# Mutating a minibinder against an Arthrobacter universal stress protein

Target, a universal stress protein from Arthrobacter: MNNDDGARRPLVLVGVDGSPHAHHALREARRFAGLLGCDIEVLTAWQYPLMVEPTAAYQWNPADDARELLQASVRDVFGSEEPTGVARTIQQGQAAHLLIEASRHAELLVVGCRGHGGFAGLLLGSVSSAVAAHAHCSVLITHIEHVS

Starting minibinder: EEEEEEEEDDKKEREIFYYDGIKVEFARPNSRLTLERGDYTIVLNGPPEYPNPKDIEAYINKLVKRWAKILKEIIELDEEYEEEEQ

The two are predicted to dock like this:
């Protein structure tokens, strides 16, 4: 039993959808979490396709796809060994909504985007835009910049 | 006659200033702050509703100083990685 009130570490939250900018965001989340003394929560959202009948011979479970995607992303960024301080969450719902709600319990939310330096030069997707506008914690926006 | 609260360009314009090499941009209406340095942009939640404008300014200055230090450390780590490529 710890003697400290702050035994629990704060969180850096990052959403993962398998894209290169999401993987970059996860790598940056690792760096910032280290400096901030935070654990990391990796969240992947999923939903049933709208055109799928609920019961008719449908045996596919999109939650399993989300779980595999999240596991692959963590392995790609952290390597084959099980990382410490990394929580994995899959959740049904719209990604932006889930991230905004989860930001109430986070110290920092990390999102990736395309573009060049400066906020005006960034190309935010719909999730990144919603998160930047509505998150309940600070938001780090990172981008993939290449010389070529 | 009335307040200048309508959709003027001033209301949409950003207030921009610099602190320790960081471009700080104040955007309305939610009082969010945008800090930019290098490849990093941080959007900070504005202060909670404060009754006193001076408290808002102090809050903004405290946030900017805190995050400027963090960004400086990250950028120094990036420079170290570049040296290791030799």

The structures and binding effects described here were all predicted by computation, and none was measured.

## Helix 2 and the target's R31

With D78E introduced into the starting binder, which served as the first reference, binding was predicted to stay about the same. D78, on the binder's helix 2, formed a salt bridge with the target's R31. The longer glutamate kept that bridge and lay against R31, but it also brought its negative charge near the target's E28. Added contact and repulsion may have offset each other, and D78 stayed.

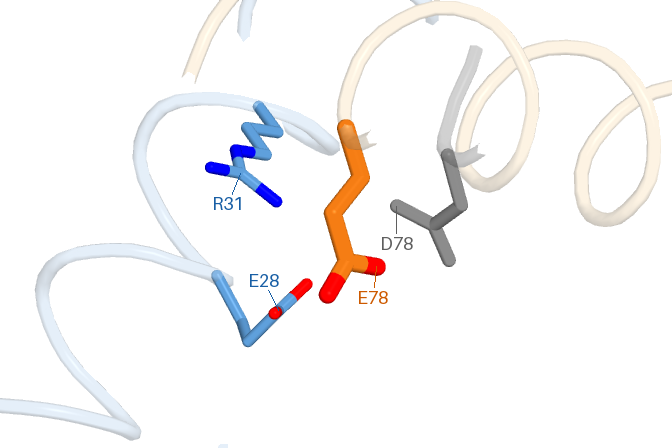
D78E beside the target's E28 and R31, with the old side chain in gray, the new one in orange and target residues in blue. Here and below, any dashes link polar atoms that lie close in one sampled model; a bond that most other predictions lack is treated as absent in the text.

I74Y, on the same helix, was evaluated next, and the predicted effect was unfavorable. I74 had nestled against the target's R31, F32 and L35, with its backbone hydrogen-bonded to R31. The variant could not be placed on the target with confidence, so there were no new contacts to compare. A rigid aromatic ring may simply have been a poor fit for this spot.

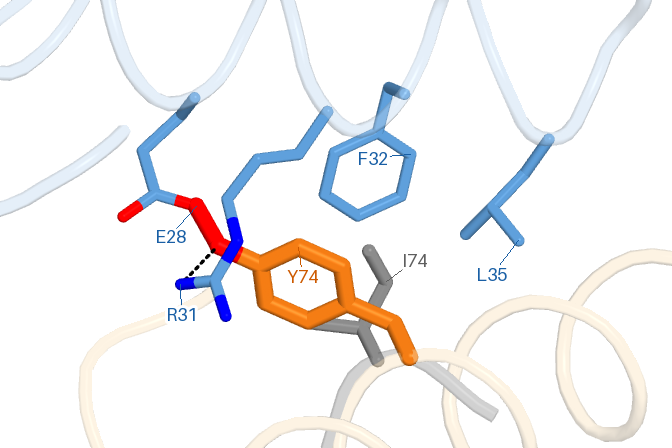
I74Y with the target's E28, R31, F32 and L35.

## Strand 1, helix 2 and strand 4

For the I16F variant, predicted binding improved. Position 16 lay on the binder's strand 1, and neither side chain made lasting contact with the target. The differences appeared elsewhere: binder R32 gained a hydrogen bond to the backbone of target A135, binder V43 and N45 met the target's F119 and H136 respectively, and binder E36 lost touch with F119. The larger residue may have adjusted how the binder's sheet sat, although the contacts did not establish a cause. This variant became the reference.

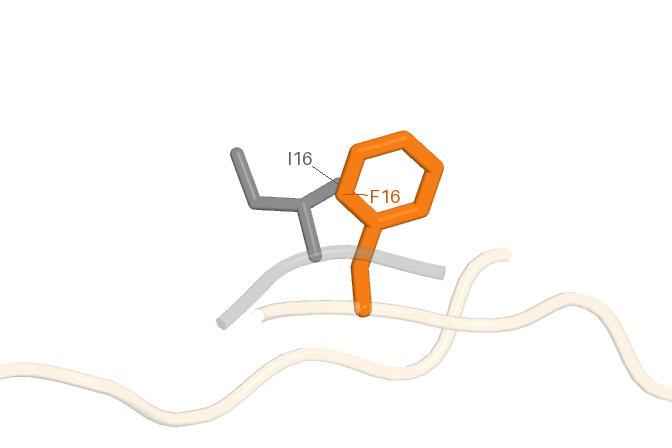
I16F, with no target residue near enough to be drawn.

When the binder took on L63H/W67I/I74E, all in helix 2, its modelled engagement with the target was severely impaired. In the reference, L63 only grazed the target's S138, W67 rested on L36, L108 and S138, and I74 covered R31, F32 and L35. No reliable pose emerged for the variant. Shrinking the tryptophan and putting a carboxylate against a largely hydrophobic patch were both plausible causes, but their effects could not be separated.

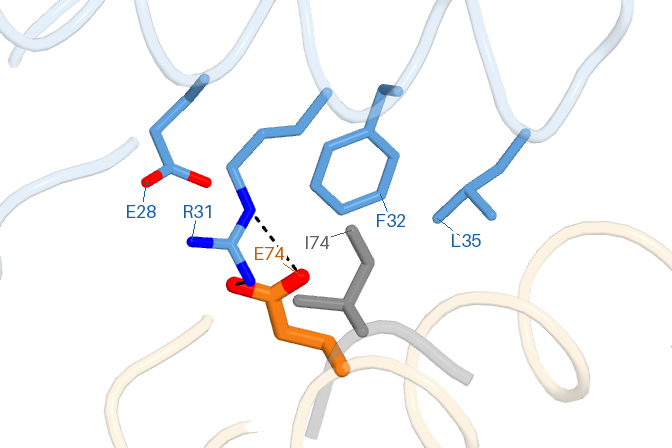
I74E with the target's E28, R31, F32 and L35.

The D39N/L44S/I74M variant was predicted to bind more tightly than the reference. In the loop before the binder's strand 4, D39 had leaned on the target's H143, whereas the neutral N39 touched and hydrogen-bonded to E145, an acidic residue better suited to an amide than to another acid. On strand 4, L44 had hardly reached the target's S138, while the small, polar S44 sat against it and formed a hydrogen bond.

On helix 2, the flexible M74 kept the contacts with target R31, F32 and L35, though not the backbone hydrogen bond. Binder N45 exchanged a hydrogen bond to the backbone of target H136 for one to that of A132, and binder R32 lost its bonds to the backbone of A133 and A135. Better polar matching may have explained the gain, but no mutation could be credited alone. All three were carried forward.

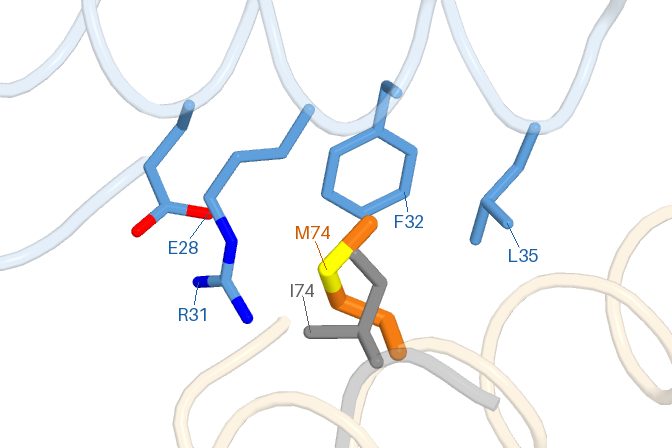
I74M with the target's E28, R31, F32 and L35.

The predicted effect of L77Q, judged against this new reference, was neutral. L77 on helix 2 had only brushed the target's R31. Glutamine hydrogen-bonded to it, and binder E73 came to rest on target L35. A hydrogen bond at the rim of an interface competes with water, which could explain why it earned so little. Leucine was retained.

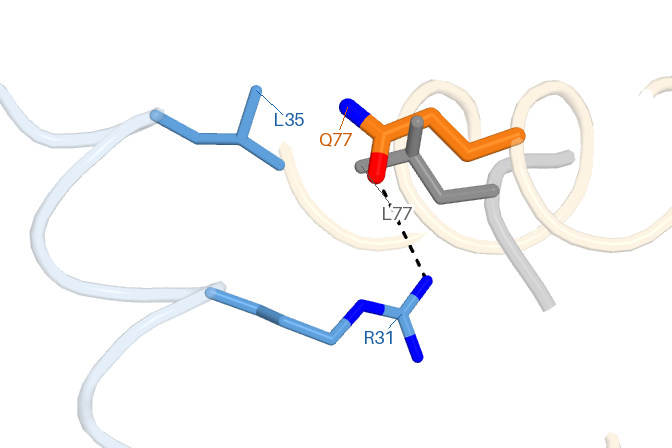
L77Q with the target's R31 and L35.

Introducing E4D also left predicted binding about where it was. This loop residue near the binder's N terminus made no consistent target contact as either acid. A hydrogen bond appeared between binder T41 and target H143, without evident benefit, and the mutation was not kept.

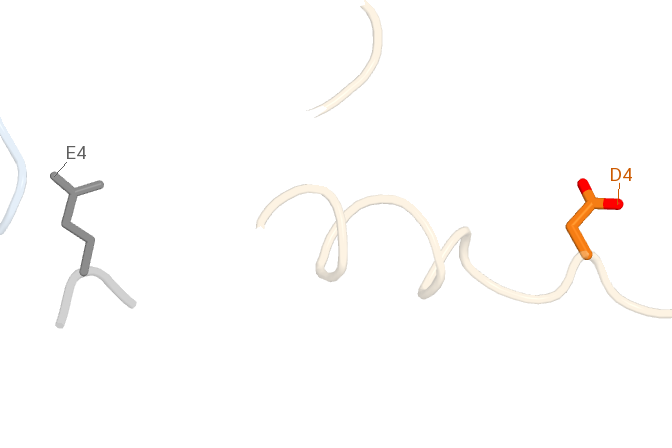
E4D, with the old binder laid onto the new pose and no target residue near enough to be drawn.

## Strand 4 and the loop before it

For I42A, the computed verdict was unfavorable. I42 on the binder's strand 4 had pressed against the target's L140, and alanine only skimmed V139 and L140. Helix 2 changed too: W67 lost target L36 and I70 lost target L35, although E73 picked up L35. The isoleucine therefore seemed both to cover L140 and to support the neighboring hydrophobic contacts, which a lone methyl group could not do. I42 stayed.

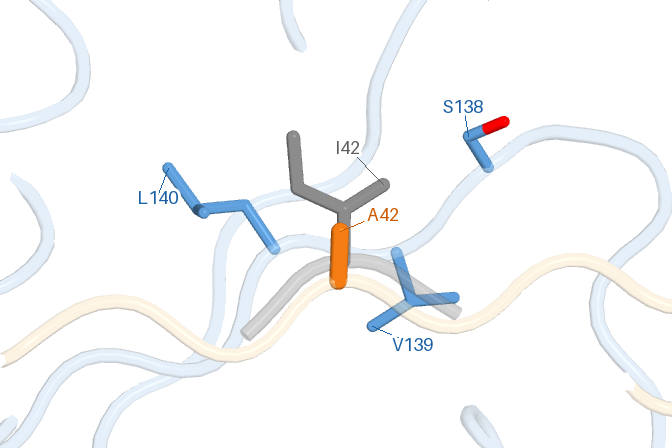
I42A with the target's S138, V139 and L140.

For the N39Y/L77I/D78G variant, binding was predicted to remain essentially unchanged. Y39 gave up the asparagine's hydrogen bond to target E145, but lay against E145 and H146 and made a backbone-to-backbone bond with H143. The binder's Y40 also reached target T142. On helix 2, I77 contacted target L35 instead of brushing R31, and glycine at 78 removed the salt bridge to R31. Either that bridge mattered little or the new contacts made up for it. The reference was unchanged.

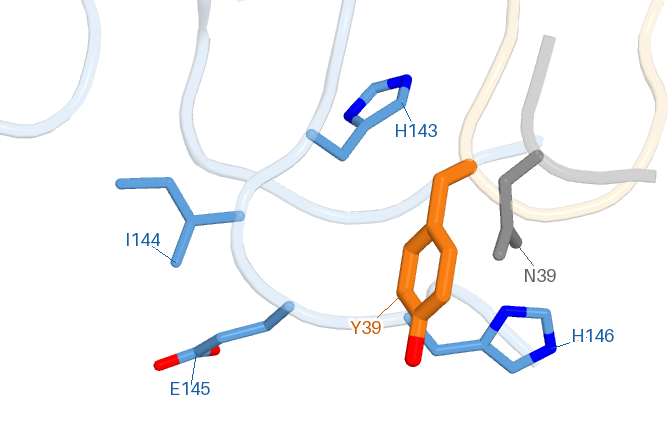
N39Y with the target's H143, I144, E145 and H146.

When the binder took on Y40R, its predicted engagement with the target was enhanced. Y40, on strand 4, had hydrogen-bonded to the target's E28 while lying on F32 and L140. Arginine kept both hydrophobic contacts and formed a salt bridge with E28, at the price of approaching the positive R31 of the target. Binder N39 also gained hydrogen bonds to the backbone of target H143. Arginine probably suited the site because its long stem could cover nonpolar surface while its tip reached the acid. This became the reference.

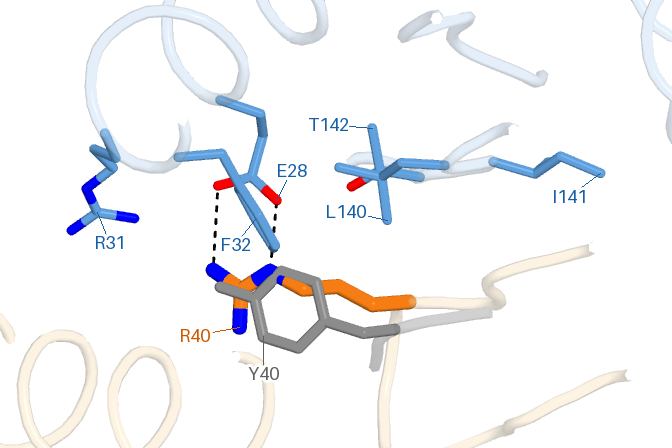
Y40R with the target's E28, R31, F32, L140 and T142.

The complex with the R40S/S44A/M74V variant was predicted to be far weaker than the reference complex, and its pose was too uncertain to read contacts from. Chemically, serine at 40 lacked the charge to pair with target E28 and the length to cover F32 and L140. Alanine at 44 had no hydroxyl for target S138, and valine at 74 had less reach toward target R31, F32 and L35. Any of these shortenings could have contributed, and none was adopted.

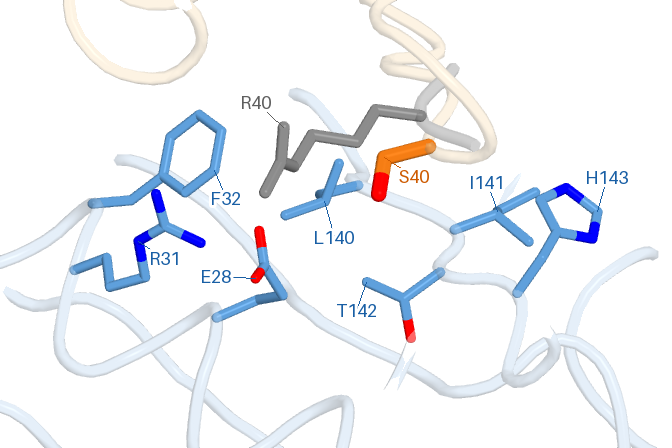
R40S with the target's E28, R31, F32, L140 and T142.

The effect of R40W/T41M/W67Q was a large reduction in predicted binding. W40 still covered the target's F32 and L140, but a hydrogen bond replaced the salt bridge to E28. M41 kept the backbone pairing with target I141 and added side-chain contact with F119 and I141. On helix 2, Q67 preserved the hydrogen bond to target S138 but lost the tryptophan's packing against L36, L108 and S138.

Binder N39 also lost a bond to the backbone of target H143, and binder I70 parted from target L35. The methionine's extra contacts apparently could not compensate for losing both a charge pair and a broad hydrophobic surface, though the individual costs remained unknown.

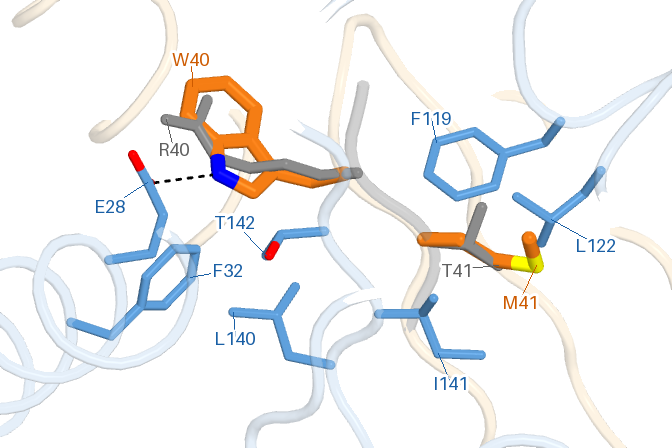
R40W/T41M with the target's E28, F32, F119, L140 and I141.

With N39H introduced, binding was expected to stay about the same. Like asparagine, histidine used its backbone to bond with the target's T142 and H143, and it lay against H143 and E145. Its side chain hydrogen-bonded to E145 instead of the H143 backbone, while binder R32 gained a bond to the backbone of target A132. Much of this loop's grip came from main-chain atoms, which probably made the swap easy to tolerate. N39 was retained.

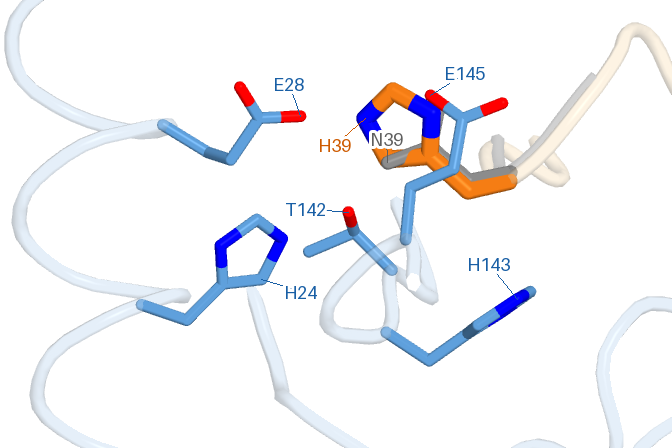
N39H with the target's T142, H143 and E145.

## Strands 3 and 4 and helix 2

I42M/V43N/I70W was evaluated, and the prediction was strongly unfavorable. On strand 4, M42 kept target L140 and reached L108, while N43 kept the backbone pairing with V139 and touched A132. On helix 2, W70 retained the isoleucine's contacts with target F32 and L36 but not L35. Binder W67, meanwhile, lost both L36 and L108, and binder N45 lost its bond to the A132 backbone. The new side chains may have crowded W67 off its patch, and asparagine is generally less suited to a strand than valine, but neither explanation was tested separately.

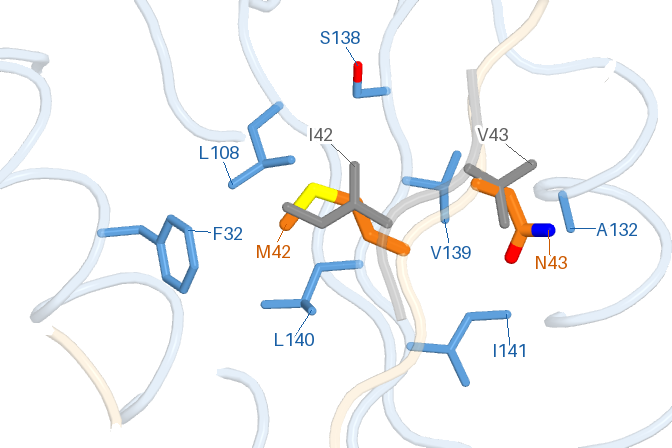
I42M/V43N with the target's F32, L108, A132, V139 and L140.

For the N39T/L63Y/M74W variant, predicted binding deteriorated sharply. T39 kept the main-chain bonds to target T142 and H143 but lost the asparagine's additional bond to the H143 backbone. Y63 made slight contact with target S138, where leucine had made nothing lasting. W74 stayed on target F32 and L35 but traded R31 for L140. Binder R40 lost contact with target F32, and binder S44 no longer sat snugly against S138. Together with I74Y, this suggested that a bulky ring at 74 disturbed the fit, although the other mutations could have shared the blame.

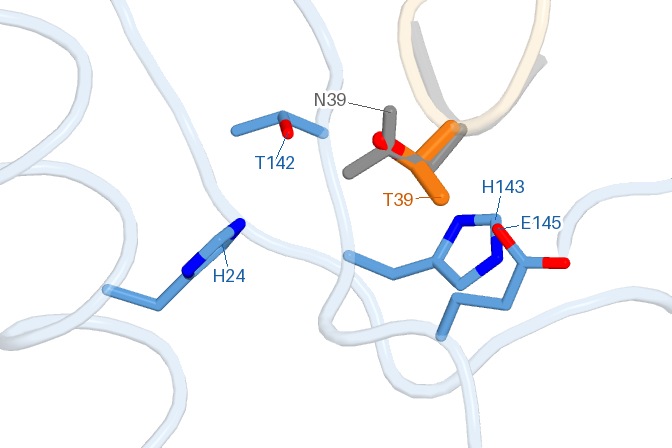
N39T with the target's H24, T142, H143 and E145.

When the binder took on R32Q in strand 3, its modelled engagement with the target was preserved. Binder R32 had hydrogen-bonded to the target's backbone in the starting design, but in this reference it only grazed A132, as did glutamine. There was apparently little left to lose, and the loss of packing between binder S44 and target S138 had no clear cost. R32 stayed.

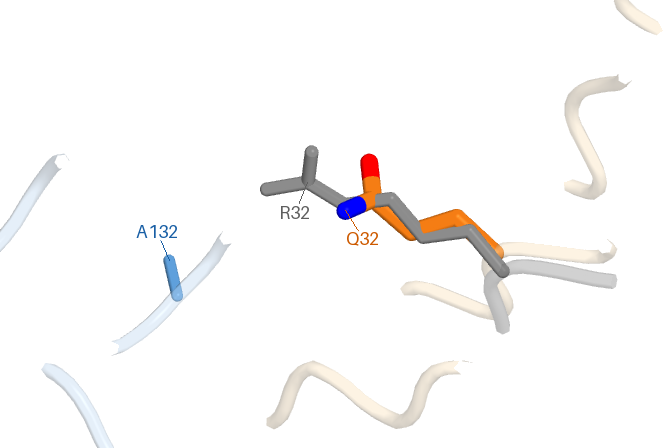
R32Q with the target's A132.

The L77M variant was predicted to bind about as tightly as the reference. L77 on helix 2 now rested on the target's L35, and methionine kept that contact while adding R31. Binder E73 also met L35, whereas binder S44 lost its packing against target S138. As with glutamine, extra contact at this edge position brought no evident gain, and the mutation was not kept.

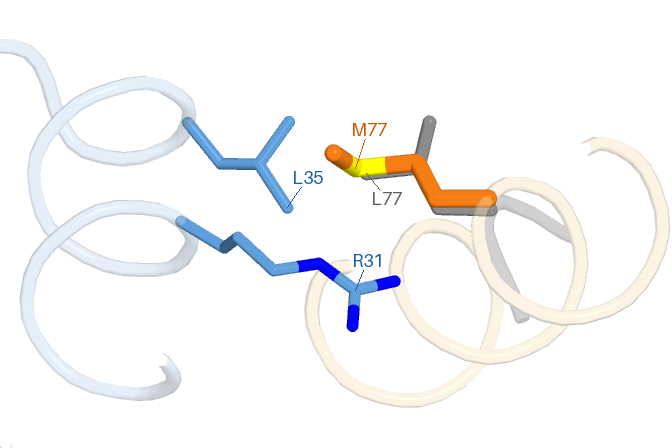
L77M with the target's R31 and L35.

## The whole interface

The best design carried I16F/D39N/Y40R/L44S/I74M. It was predicted to bind far better than the starting binder, with a confidently modelled interface.

Its sequence: EEEEEEEEDDKKEREFFYYDGIKVEFARPNSRLTLERGNRTIVSNGPPEYPNPKDIEAYINKLVKRWAKILKEMIELDEEYEEEEQ

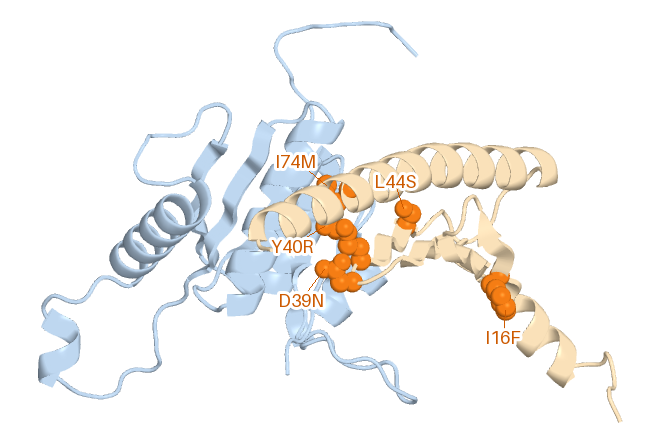
The final complex, with the target in pale blue, the binder in pale orange and the side chains that differ from the start as orange spheres.

The predictions favored a binder that paired its strand 4 with the target's strand, with backbone bonds from binder T41 to I141 and from binder V43 to V139. Binder N39 extended this bonding to T142 and H143, and binder N45 bonded to the backbone of A132 and A133. Along the strand, the preferred side chains were arginine at 40, to pair with target E28 while covering F32 and L140, and a substantial aliphatic residue such as isoleucine at 42, against L140. Serine at 44, facing target S138, and a neutral residue at 39, beside E145, were favored only as part of a group of mutations. Away from the target, phenylalanine at 16 was preferred to isoleucine.

On helix 2, the favored designs used W67, I70 and methionine or isoleucine at 74 to cover the target's F32, L35, L36 and L108. Salt bridges from binder R66 to target E107 and from binder D78 to target R31 flanked this patch, and binder Y81 also lay against R31. Binder positions 4, 32, 77 and 78 tolerated the changes tried but offered no predicted gain.

The predictions argued most directly against alanine at 42 and tyrosine at 74. With less certainty, since these changes came in combinations, they also argued against replacing W67 with smaller residues, removing the charge at 40, putting tryptophan at 70 or 74, and placing an acid or a short valine at 74.